Client: What is the target, and where does the binder sit?

Consultant: It is an interleukin-18-like protein from a galeomorph shark. The site is a patch of strands and adjoining loops, mixing hydrophobic side chains with basic ones. All structures and binding outcomes here are computed predictions, not measurements.

Client: The target sequence is: MMTSNDSRRINGFEVDCFKKYDRKNCARIIRNIYGEILMAHSDGKTAPVPIFEDCTFPEAKTGNDSTSFDLVFYKKQLGKQTPHGIPMVFQIRVAGSDYHMYCTEEGSRKVVKFKEGIAPTNVAENMKNIIFYQQCFDGMYSKFESAWACGWFLCTEETNRLHIITLKKAEKNNDEMMAVSLDNVP

The starting design, a 70-residue minibinder with two helices, is: MSLLEEMLETFEARLREAIEVARRIEEEGEEGPSPYGLLILREYLEMYMDWLRDDAEQIIAQIEREARRQ

This is the structural model for those sequences.
Amino acid sequence: MMTSNDSRRINGFEVDCFKKYDRKNCARIIRNIYGEILMAHSDGKTAPVPIFEDCTFPEAKTGNDSTSFDLVFYKKQLGKQTPHGIPMVFQIRVAGSDYHMYCTEEGSRKVVKFKEGIAPTNVAENMKNIIFYQQCFDGMYSKFESAWACGWFLCTEETNRLHIITLKKAEKNNDEMMAVSLDNVP
Amino acid sequence: MSLLEEMLETFEARLREAIEVARRIEEEGEEGPSPYGLLILREYLEMYMDWLRDDAEQIIAQIEREARRQ
């Protein structure tokens, strides 16, 4: 995809672009502090919804494509500071279609959803709502900050007896609901 | 701020991030990194090295461009 730097344009016109890092993606299973696995849950008619499910690692390994995320890494272009961690897009294939995670607002809330399509080769400044920065949380856990909403992190939230993934603004205290672990899918 | 200066600032910040990833082994408290954590750490350090190498090439190219414009 990106094989040479013929677009080494570090200037104001190509502002704050992220370029896809050309490496083999590894499938990941994403768990919260409860050990639940993040799923792109679909009713077959609408875009999937990102929810945490209480399922075992063997079930995830046996081909539930809705839990096997491709983490697509990006390099933030030279000329802009990248103090926040490793940029990435969460991509997943559900029922034969590709989706990736993005942030948006619904009313006064900042939420996380899936949109159709594979992770793009370049991400412009005004399209960075698909980019999350991986940061260290504690031990084997990470936290993921939205590049779109600075200071807001992926977080487990209970809604209608479901655990969903959403965004929450960081406070002084560590919030274990922001903790996420990544497992390889062998 | 000049373009070259902005490029050098990004390079420095990225280098600091790479060092911080490497230091996690020594700062994981009493448990240290798991075998799975070590695999992730290796992948991330390799990625940072590729990025920093590309940065150096771009910085050198920019220096050469500015020298020709004198």
């Amino acid at each position: 995809m990106m094989t040479s730097n013929d677009s080494r344009r570090i200037n104001g016109f190509e502002v704050d672009c992220f370029k896809k890092y050309d490496r083999k993606n590894c499938a990941r299973i994403i768990r919260n502090i409860y050990g639940e696995i993040l799923m792109a849950h679909s009713d077959g008619k609408t875009a999937p919804v990102p929810i945490f499910e209480d399922c075992t690692f063997p079930e995830a390994k046996t081909g539930n494509d809705s839990t096997s995320f491709d983490l697509v890494f990006y390099k933030k272009q030279l000329g802009k500071q990248t103090p926040h961690g490793i940029p990435m897009v969460f991509q997943i294939r559900v029922a034969g279609s590709d989706y990736h995670m993005y942030c948006t607002e619904e009313g006064s809330r900042k939420v996380v959803k899936f949109k159709e399509g594979i992770a793009p080769t370049n991400v412009a400044e005004n399209m960075k709502n698909i980019i999350f920065y991986q940061q260290c949380f504690d031990g084997m856990y990470s936290k993921f900050e939205s590049a779109w909403a600075c200071g807001w992190f992926l977080c487990t939230e209970e809604t209608n007896r479901l655990h969903i993934i959403t965004l929450k603004k960081a406070e002084k205290n560590n919030d274990e609901m922001m903790a996420v672990s990544l497992d390889n899918v062998p | 701020m000049s373009l070259l200066e902005e490029m050098l600032e990004t390079f420095e910040a990225r280098l600091r991030e790479a060092i911080e990833v490497a230091r996690r082994i020594e700062e994981e408290g009493e448990e240290g990194p798991s075998p799975y954590g070590l695999l992730i750490l290796r992948e991330y350090l390799e990625m940072y090295m590729d990025w920093l190498r590309d940065d150096a090439e771009q910085i050198i190219a920019q220096i050469e461009r500015e020298a020709r414009r004198q």

Consultant: Substitutions are always in the binder, and the residues they contact are the target's. Each mutant is built on the running best, initially this design, and compared with it.

Client: Take Glu6→Gln + Asp55→Glu. Glu6 rests on Gly79, while Asp55 forms a salt bridge with Lys75 and touches Leu78. Is this mutant predicted to bind more tightly than the running best?

Consultant: No, far less tightly. The prediction finds no reliable placement for the binder, so there are no new contacts to explain why. Even conservative substitutions can be costly.

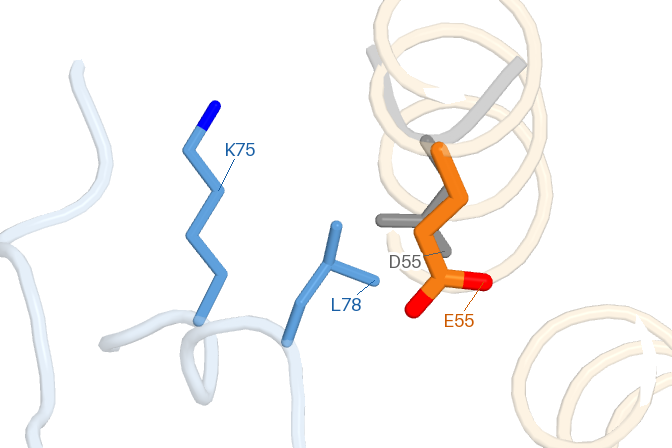
Asp55→Glu with target Lys75 and Leu78; close-ups show old side chains in gray, new ones in orange and target residues in blue. Throughout, dashed lines are the polar contacts of just the one model drawn; the discussion ignores those that don't recur across predictions.

Client: Tyr44 lies against Phe73, Ile86 and Gln134, hydrogen-bonding to the last. Met47 touches Tyr21, Phe73 and Ile86. Tighter or looser predicted binding after Tyr44→Gln + Met47→Ile?

Consultant: Tighter, and this becomes the running best. Gln44 keeps only Ile86, while Ile47 adds Arg23. The binder shifts: its Glu43 reaches Phe73 and its Glu46 pairs with Arg23, though its Thr10 loses contacts. Together, the substitutions may seat helix 2 better.

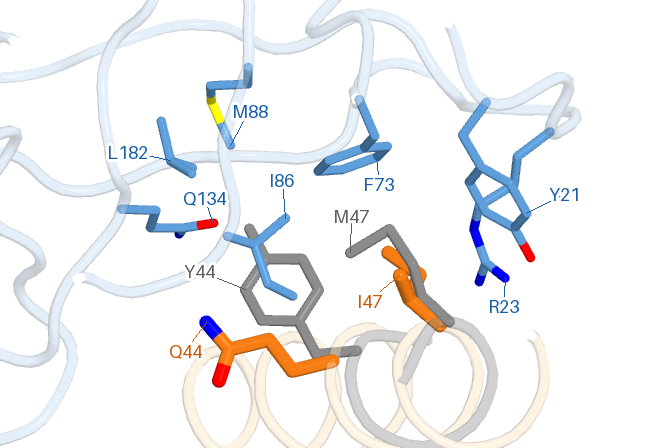
Tyr44→Gln + Met47→Ile with target Tyr21, Arg23, Phe73, Ile86 and Gln134.

Client: Tyr36 now grazes Asp183, and Gln44 touches Ile86. Is predicted binding lower or higher after Tyr36→Phe + Gln44→Asp?

Consultant: Much lower. Phe36 still only grazes Asp183. Asp44 keeps Ile86 and hydrogen-bonds to Gln134, but the binder moves and its Arg14 leaves Lys75 and Lys76. Placing a charge against hydrophobic Ile86 may cost more than the new bond repays.

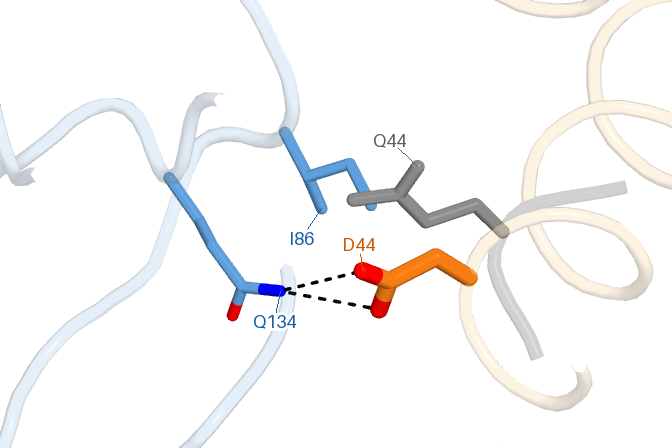
Gln44→Asp with target Ile86 and Gln134.

Client: Ala13 just brushes Gln81, as Tyr36 does Asp183. Would you expect Ala13→Gly + Tyr36→Gln to destabilise the complex?

Consultant: No, it is likely stabilised, and both substitutions carry forward. Gly13 remains peripheral. Gln36 meets Met140 and hydrogen-bonds to Asp183 and the Leu182 backbone, while binder Thr10 regains its bond to the Gly79 backbone. A flexible amide plausibly suits these polar partners better than a ring, though the substitutions aren't tested separately.

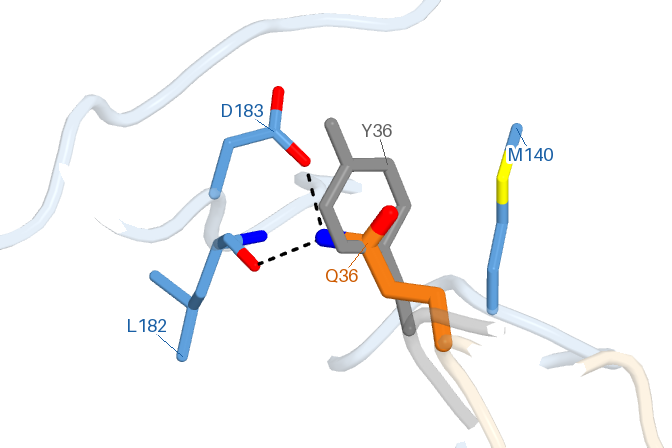
Tyr36→Gln with target Met140, Leu182 and Asp183.

Client: Arg14 lies against Lys75, despite their like charges, and hydrogen-bonds to the Lys76 backbone. Arg65 is barely in reach of Asn11. Is Arg14→Glu + Arg65→Gln predicted to be a stronger or weaker binder?

Consultant: Weaker. Glu14 only skims Lys75 and Pro83, Gln65 makes no lasting contact, and binder Asp54 loses its salt bridge to Lys75. Glutamate cannot donate arginine's hydrogen bond, which may matter more than the charge repulsion.

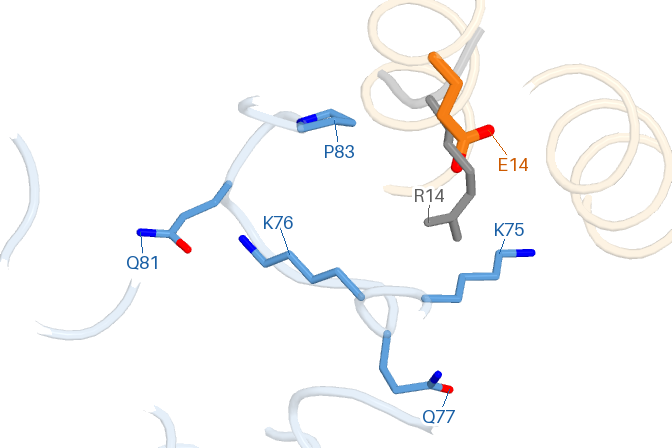
Arg14→Glu with target Lys75, Lys76, Gln81 and Pro83.

Client: Glu17 touches Pro83, and Tyr48 touches Ile86. Does Glu17→His + Tyr48→Leu bind more tightly in the prediction?

Consultant: Yes, and it becomes the running best. His17 lies along Pro83, His84, Gly85 and Ile86, while Leu48 keeps Ile86. Binder Met7 gains Leu78 and binder Arg14 bonds to Gln81, although binder Ile47 loses Ile86. The histidine ring probably covers this loop better than a carboxylate, but leucine may contribute too.

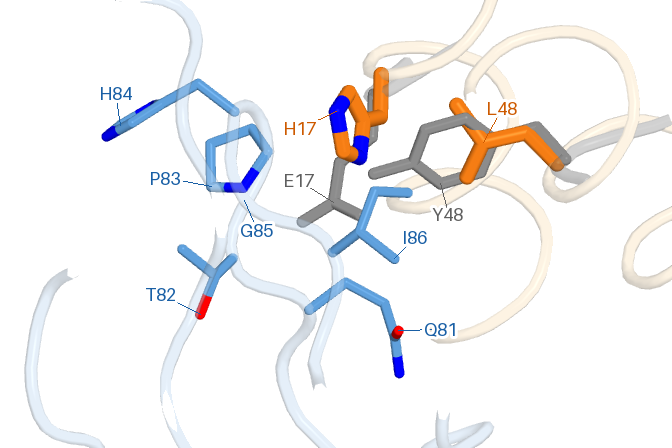
Glu17→His + Tyr48→Leu with target Pro83, His84, Gly85 and Ile86.

Client: Ser34, in the binder's loop, grazes Gly139 and Met140. Glu46 has its salt bridge to Arg23. Tighter or looser after Ser34→Phe + Glu46→Gln?

Consultant: Neither, really, by the prediction, so the running best stays. Phe34 finds no steady partner and Gln46 hardly reaches Arg23. That salt bridge appears dispensable, perhaps because binder Glu43 also pairs with Arg23.

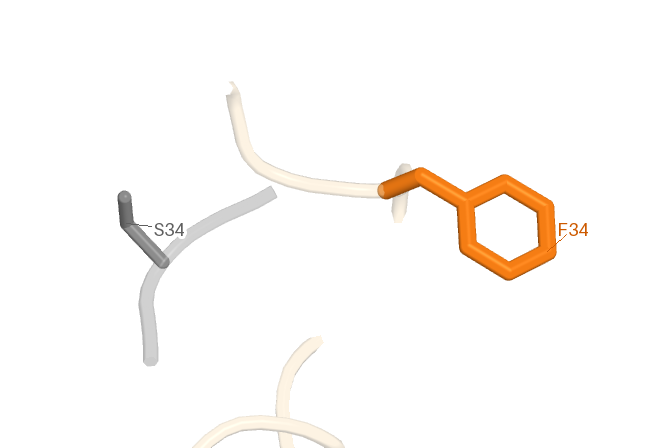
Ser34→Phe, with the old binder overlaid on the new pose and no target residue near enough to draw.

Client: Leu3 contacts Ile10, and Leu48 contacts Ile86. Is computed binding lower or higher after Leu3→Ile + Leu48→Ile?

Consultant: Essentially the same, and neither is kept. Both retain their partners and Ile3 adds Phe13, while binder Met7 loses Leu78 and binder Asp54 its salt bridge. These hydrophobic contacts seem to tolerate either isomer.

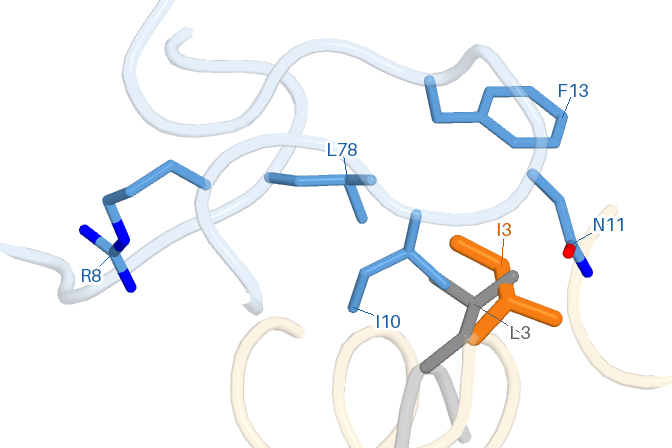
Leu3→Ile with target Ile10, Phe13 and Leu78.

Client: Gln36 bonds to Asp183 and the Leu182 backbone. Ile40 lightly touches Gln134, Met140 and Ser142. Would you expect Gln36→Tyr + Ile40→Thr to destabilise the complex?

Consultant: Yes, it is likely destabilised. The binder repositions, Tyr36 moves to Gly85 and Gln134, and Thr40 has no stable contact. Binder Leu38 gains contacts, but binder His17 loses His84, Gly85 and Ile86. Giving up that coverage and the glutamine's bonds probably outweighs the gains.

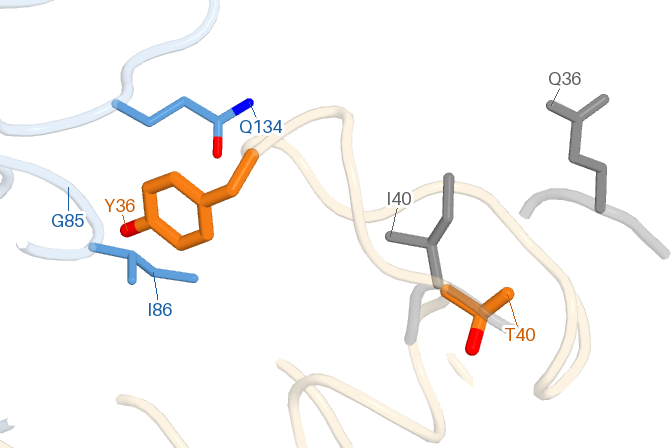
Gln36→Tyr + Ile40→Thr with target Gly85, Ile86 and Gln134, the old binder overlaid on the new pose.

Client: Leu3 touches Ile10. Thr10 sits against Leu78 and Gln81 and bonds to the Gly79 backbone. Is Leu3→Val + Thr10→Trp a stronger or weaker binder in the prediction?

Consultant: Much weaker. Val3 falls out of contact. Trp10 spreads over Gln77, Leu78, Gly79 and Gln81 without the hydrogen bond, the pose changes, and binder Arg14 loses its bonds to Lys76 and Gln81. The bulky ring may pry helix 1 out of place.

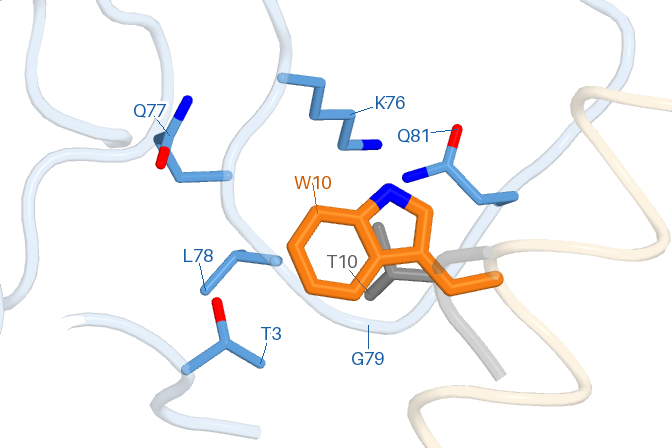
Thr10→Trp with target Gln77, Leu78, Gly79 and Gln81.

Client: Arg14 touches Lys75 and bonds to Gln81 and the Lys76 backbone. Asp50 lies against Tyr21 and hydrogen-bonds to it. Is Arg14→Tyr + Asp50→Leu predicted to bind more tightly?

Consultant: No, less tightly. Tyr14 keeps the Lys76 bond and meets Pro83, but drops Gln81. Leu50 scarcely touches Tyr21. The binder shifts, and its Thr10 loses the Gly79 bond. Lost hydrogen bonds on both helices are a plausible cause.

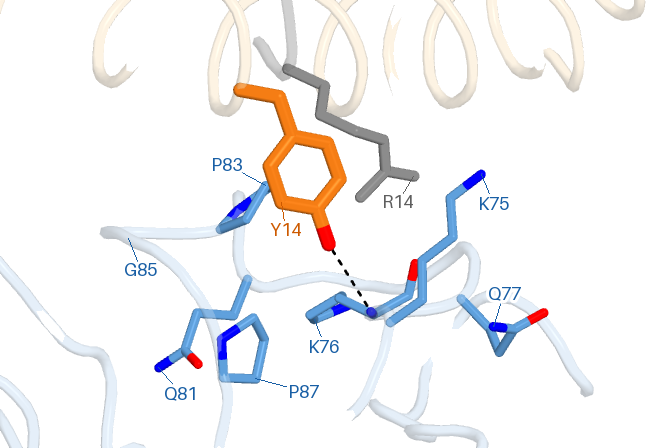
Arg14→Tyr with target Lys75, Lys76, Gln81 and Pro83.

Client: Gln44 rests on Ile86, and Arg65 now hydrogen-bonds to Asn11. Tighter or looser predicted binding after Gln44→Thr + Arg65→Tyr?

Consultant: Looser. Thr44 still touches Ile86, but Tyr65 holds no contact and binder His17 loses Pro83. The missing Asn11 bond may matter, as may threonine's poorer fit to a helix; this pair cannot distinguish them.

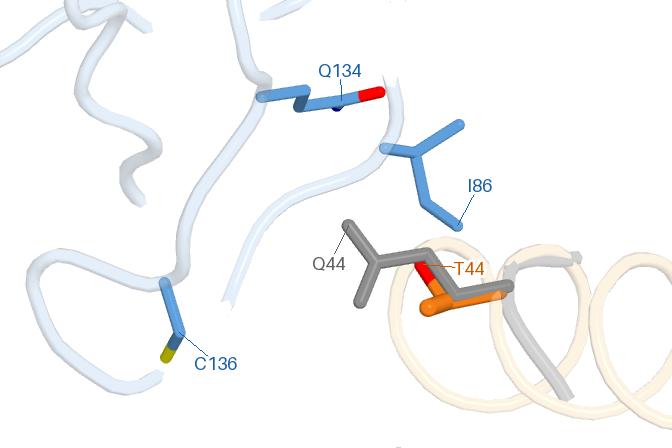
Gln44→Thr with target Ile86, Gln134 and Cys136.

Client: Glu6 skims Ile10, Val15 and Leu78. Ile47 sits against Tyr21, Arg23 and Phe73. Is predicted binding lower or higher after Glu6→Asp + Ile47→Tyr?

Consultant: Far lower. Asp6 only brushes Gly79 and Lys80. Tyr47 trades Arg23 for Tyr74, Lys75 and Ile86, bonding to the Tyr74 backbone, but the binder is displaced and its Arg14 leaves Lys75 and Lys76. Tyrosine is probably too large here, however much it touches.

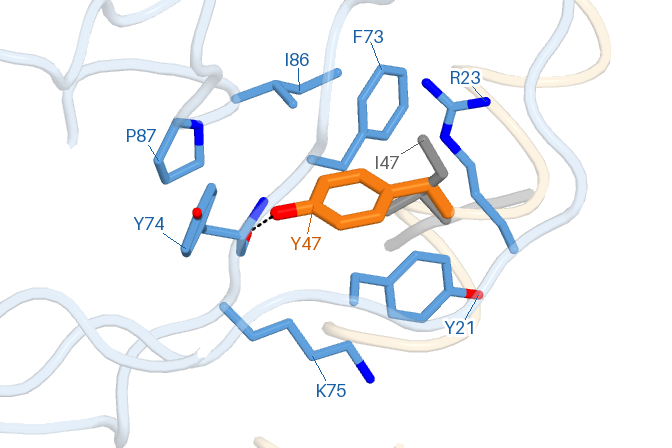
Ile47→Tyr with target Tyr21, Arg23, Phe73, Tyr74, Lys75 and Ile86.

Client: With Leu3 on Ile10, and Glu6 skimming Ile10, Val15 and Leu78, would you expect Leu3→Phe + Glu6→Trp to destabilise the complex?

Consultant: No, stability likely stays the same, so the running best stands. Phe3 adds Asn11, Phe13 and Leu78, and Trp6 lies on Ile10, Val15 and Gly79, while binder Met7 loses Leu78. This edge seems to have room for rings without rewarding them.

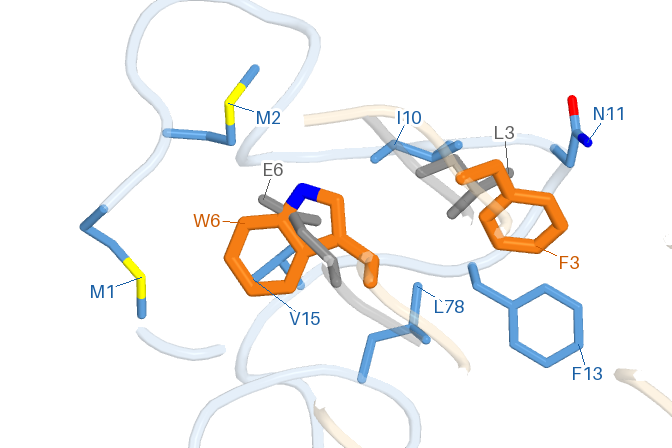
Leu3→Phe + Glu6→Trp with target Ile10, Asn11, Phe13, Val15 and Leu78.

Client: Glu46 forms a salt bridge with Arg23, and Asp54 with Lys75. Is Glu46→Gln + Asp54→Pro predicted to be stronger or weaker?

Consultant: Weaker. Gln46 loses contact and Pro54 barely reaches Lys75. Each bridge disappears in an earlier mutant without a net predicted cost, so suspicion falls on proline disturbing helix 2, or on losing both together.

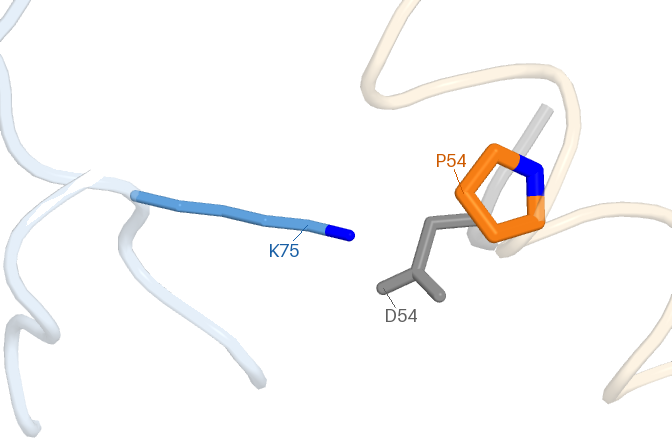
Asp54→Pro with target Lys75.

Client: Thr10 touches Leu78 and Gln81 and bonds to the Gly79 backbone. Asp55 pairs with Lys75. Does Thr10→Gln + Asp55→Glu bind more tightly in the prediction?

Consultant: No, much less tightly. Gln10 keeps only Gln81, Glu55 has no steady partner, and the binder shifts, taking its Arg14 off Lys75 and Lys76. Both mutants containing Glu55 fare badly, suggesting aspartate's shorter reach matters, though neither isolates it.

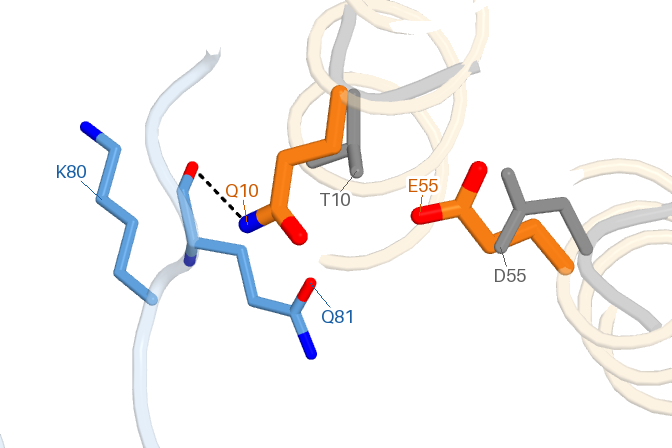
Thr10→Gln + Asp55→Glu with target Lys80 and Gln81, the old binder overlaid on the new pose.

Client: Which design is best overall?

Consultant: The one carrying Ala13→Gly + Glu17→His + Tyr36→Gln + Tyr44→Gln + Met47→Ile + Tyr48→Leu. It is predicted to bind far better than the start, with a confidently modelled interface.

Its sequence is: MSLLEEMLETFEGRLRHAIEVARRIEEEGEEGPSPQGLLILREQLEILMDWLRDDAEQIIAQIEREARRQ

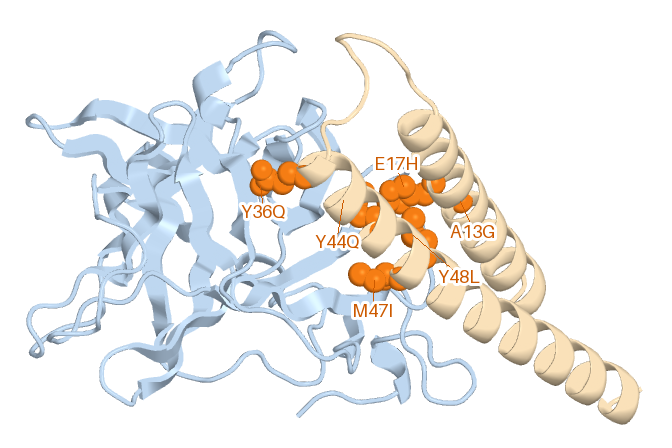
The final complex, with the target pale blue, the binder pale orange and side chains that differ from the start as orange spheres.

Client: So what does this target want from a binder?

Consultant: On helix 1, the predictions favor hydrogen bonds to the target's Lys76–Gln81 stretch from a small Thr10 and a long Arg14, with His17 covering Pro83 to Ile86.

On helix 2, they favor an amide at 36 for Leu182 and Asp183, neutral Gln44 and an aliphatic residue at 48 against Ile86, and compact Ile47 against Tyr21 and Phe73. Binder Trp51, never varied, spans Tyr21, Tyr74, Lys75, Ile86 and Pro87. Acidic binder residues complete the face: Glu43 for Arg23 and Arg28, Asp50 for Tyr21, and Asp54 and Asp55 for Lys75.

They disfavor large rings at binder positions 10 and 47, acids at 14 and 44, proline at 54 and glutamate at 55, though all this comes from paired substitutions. Extra contacts at the edge bring no predicted gain, and those that dislodge Arg14 accompany large predicted losses.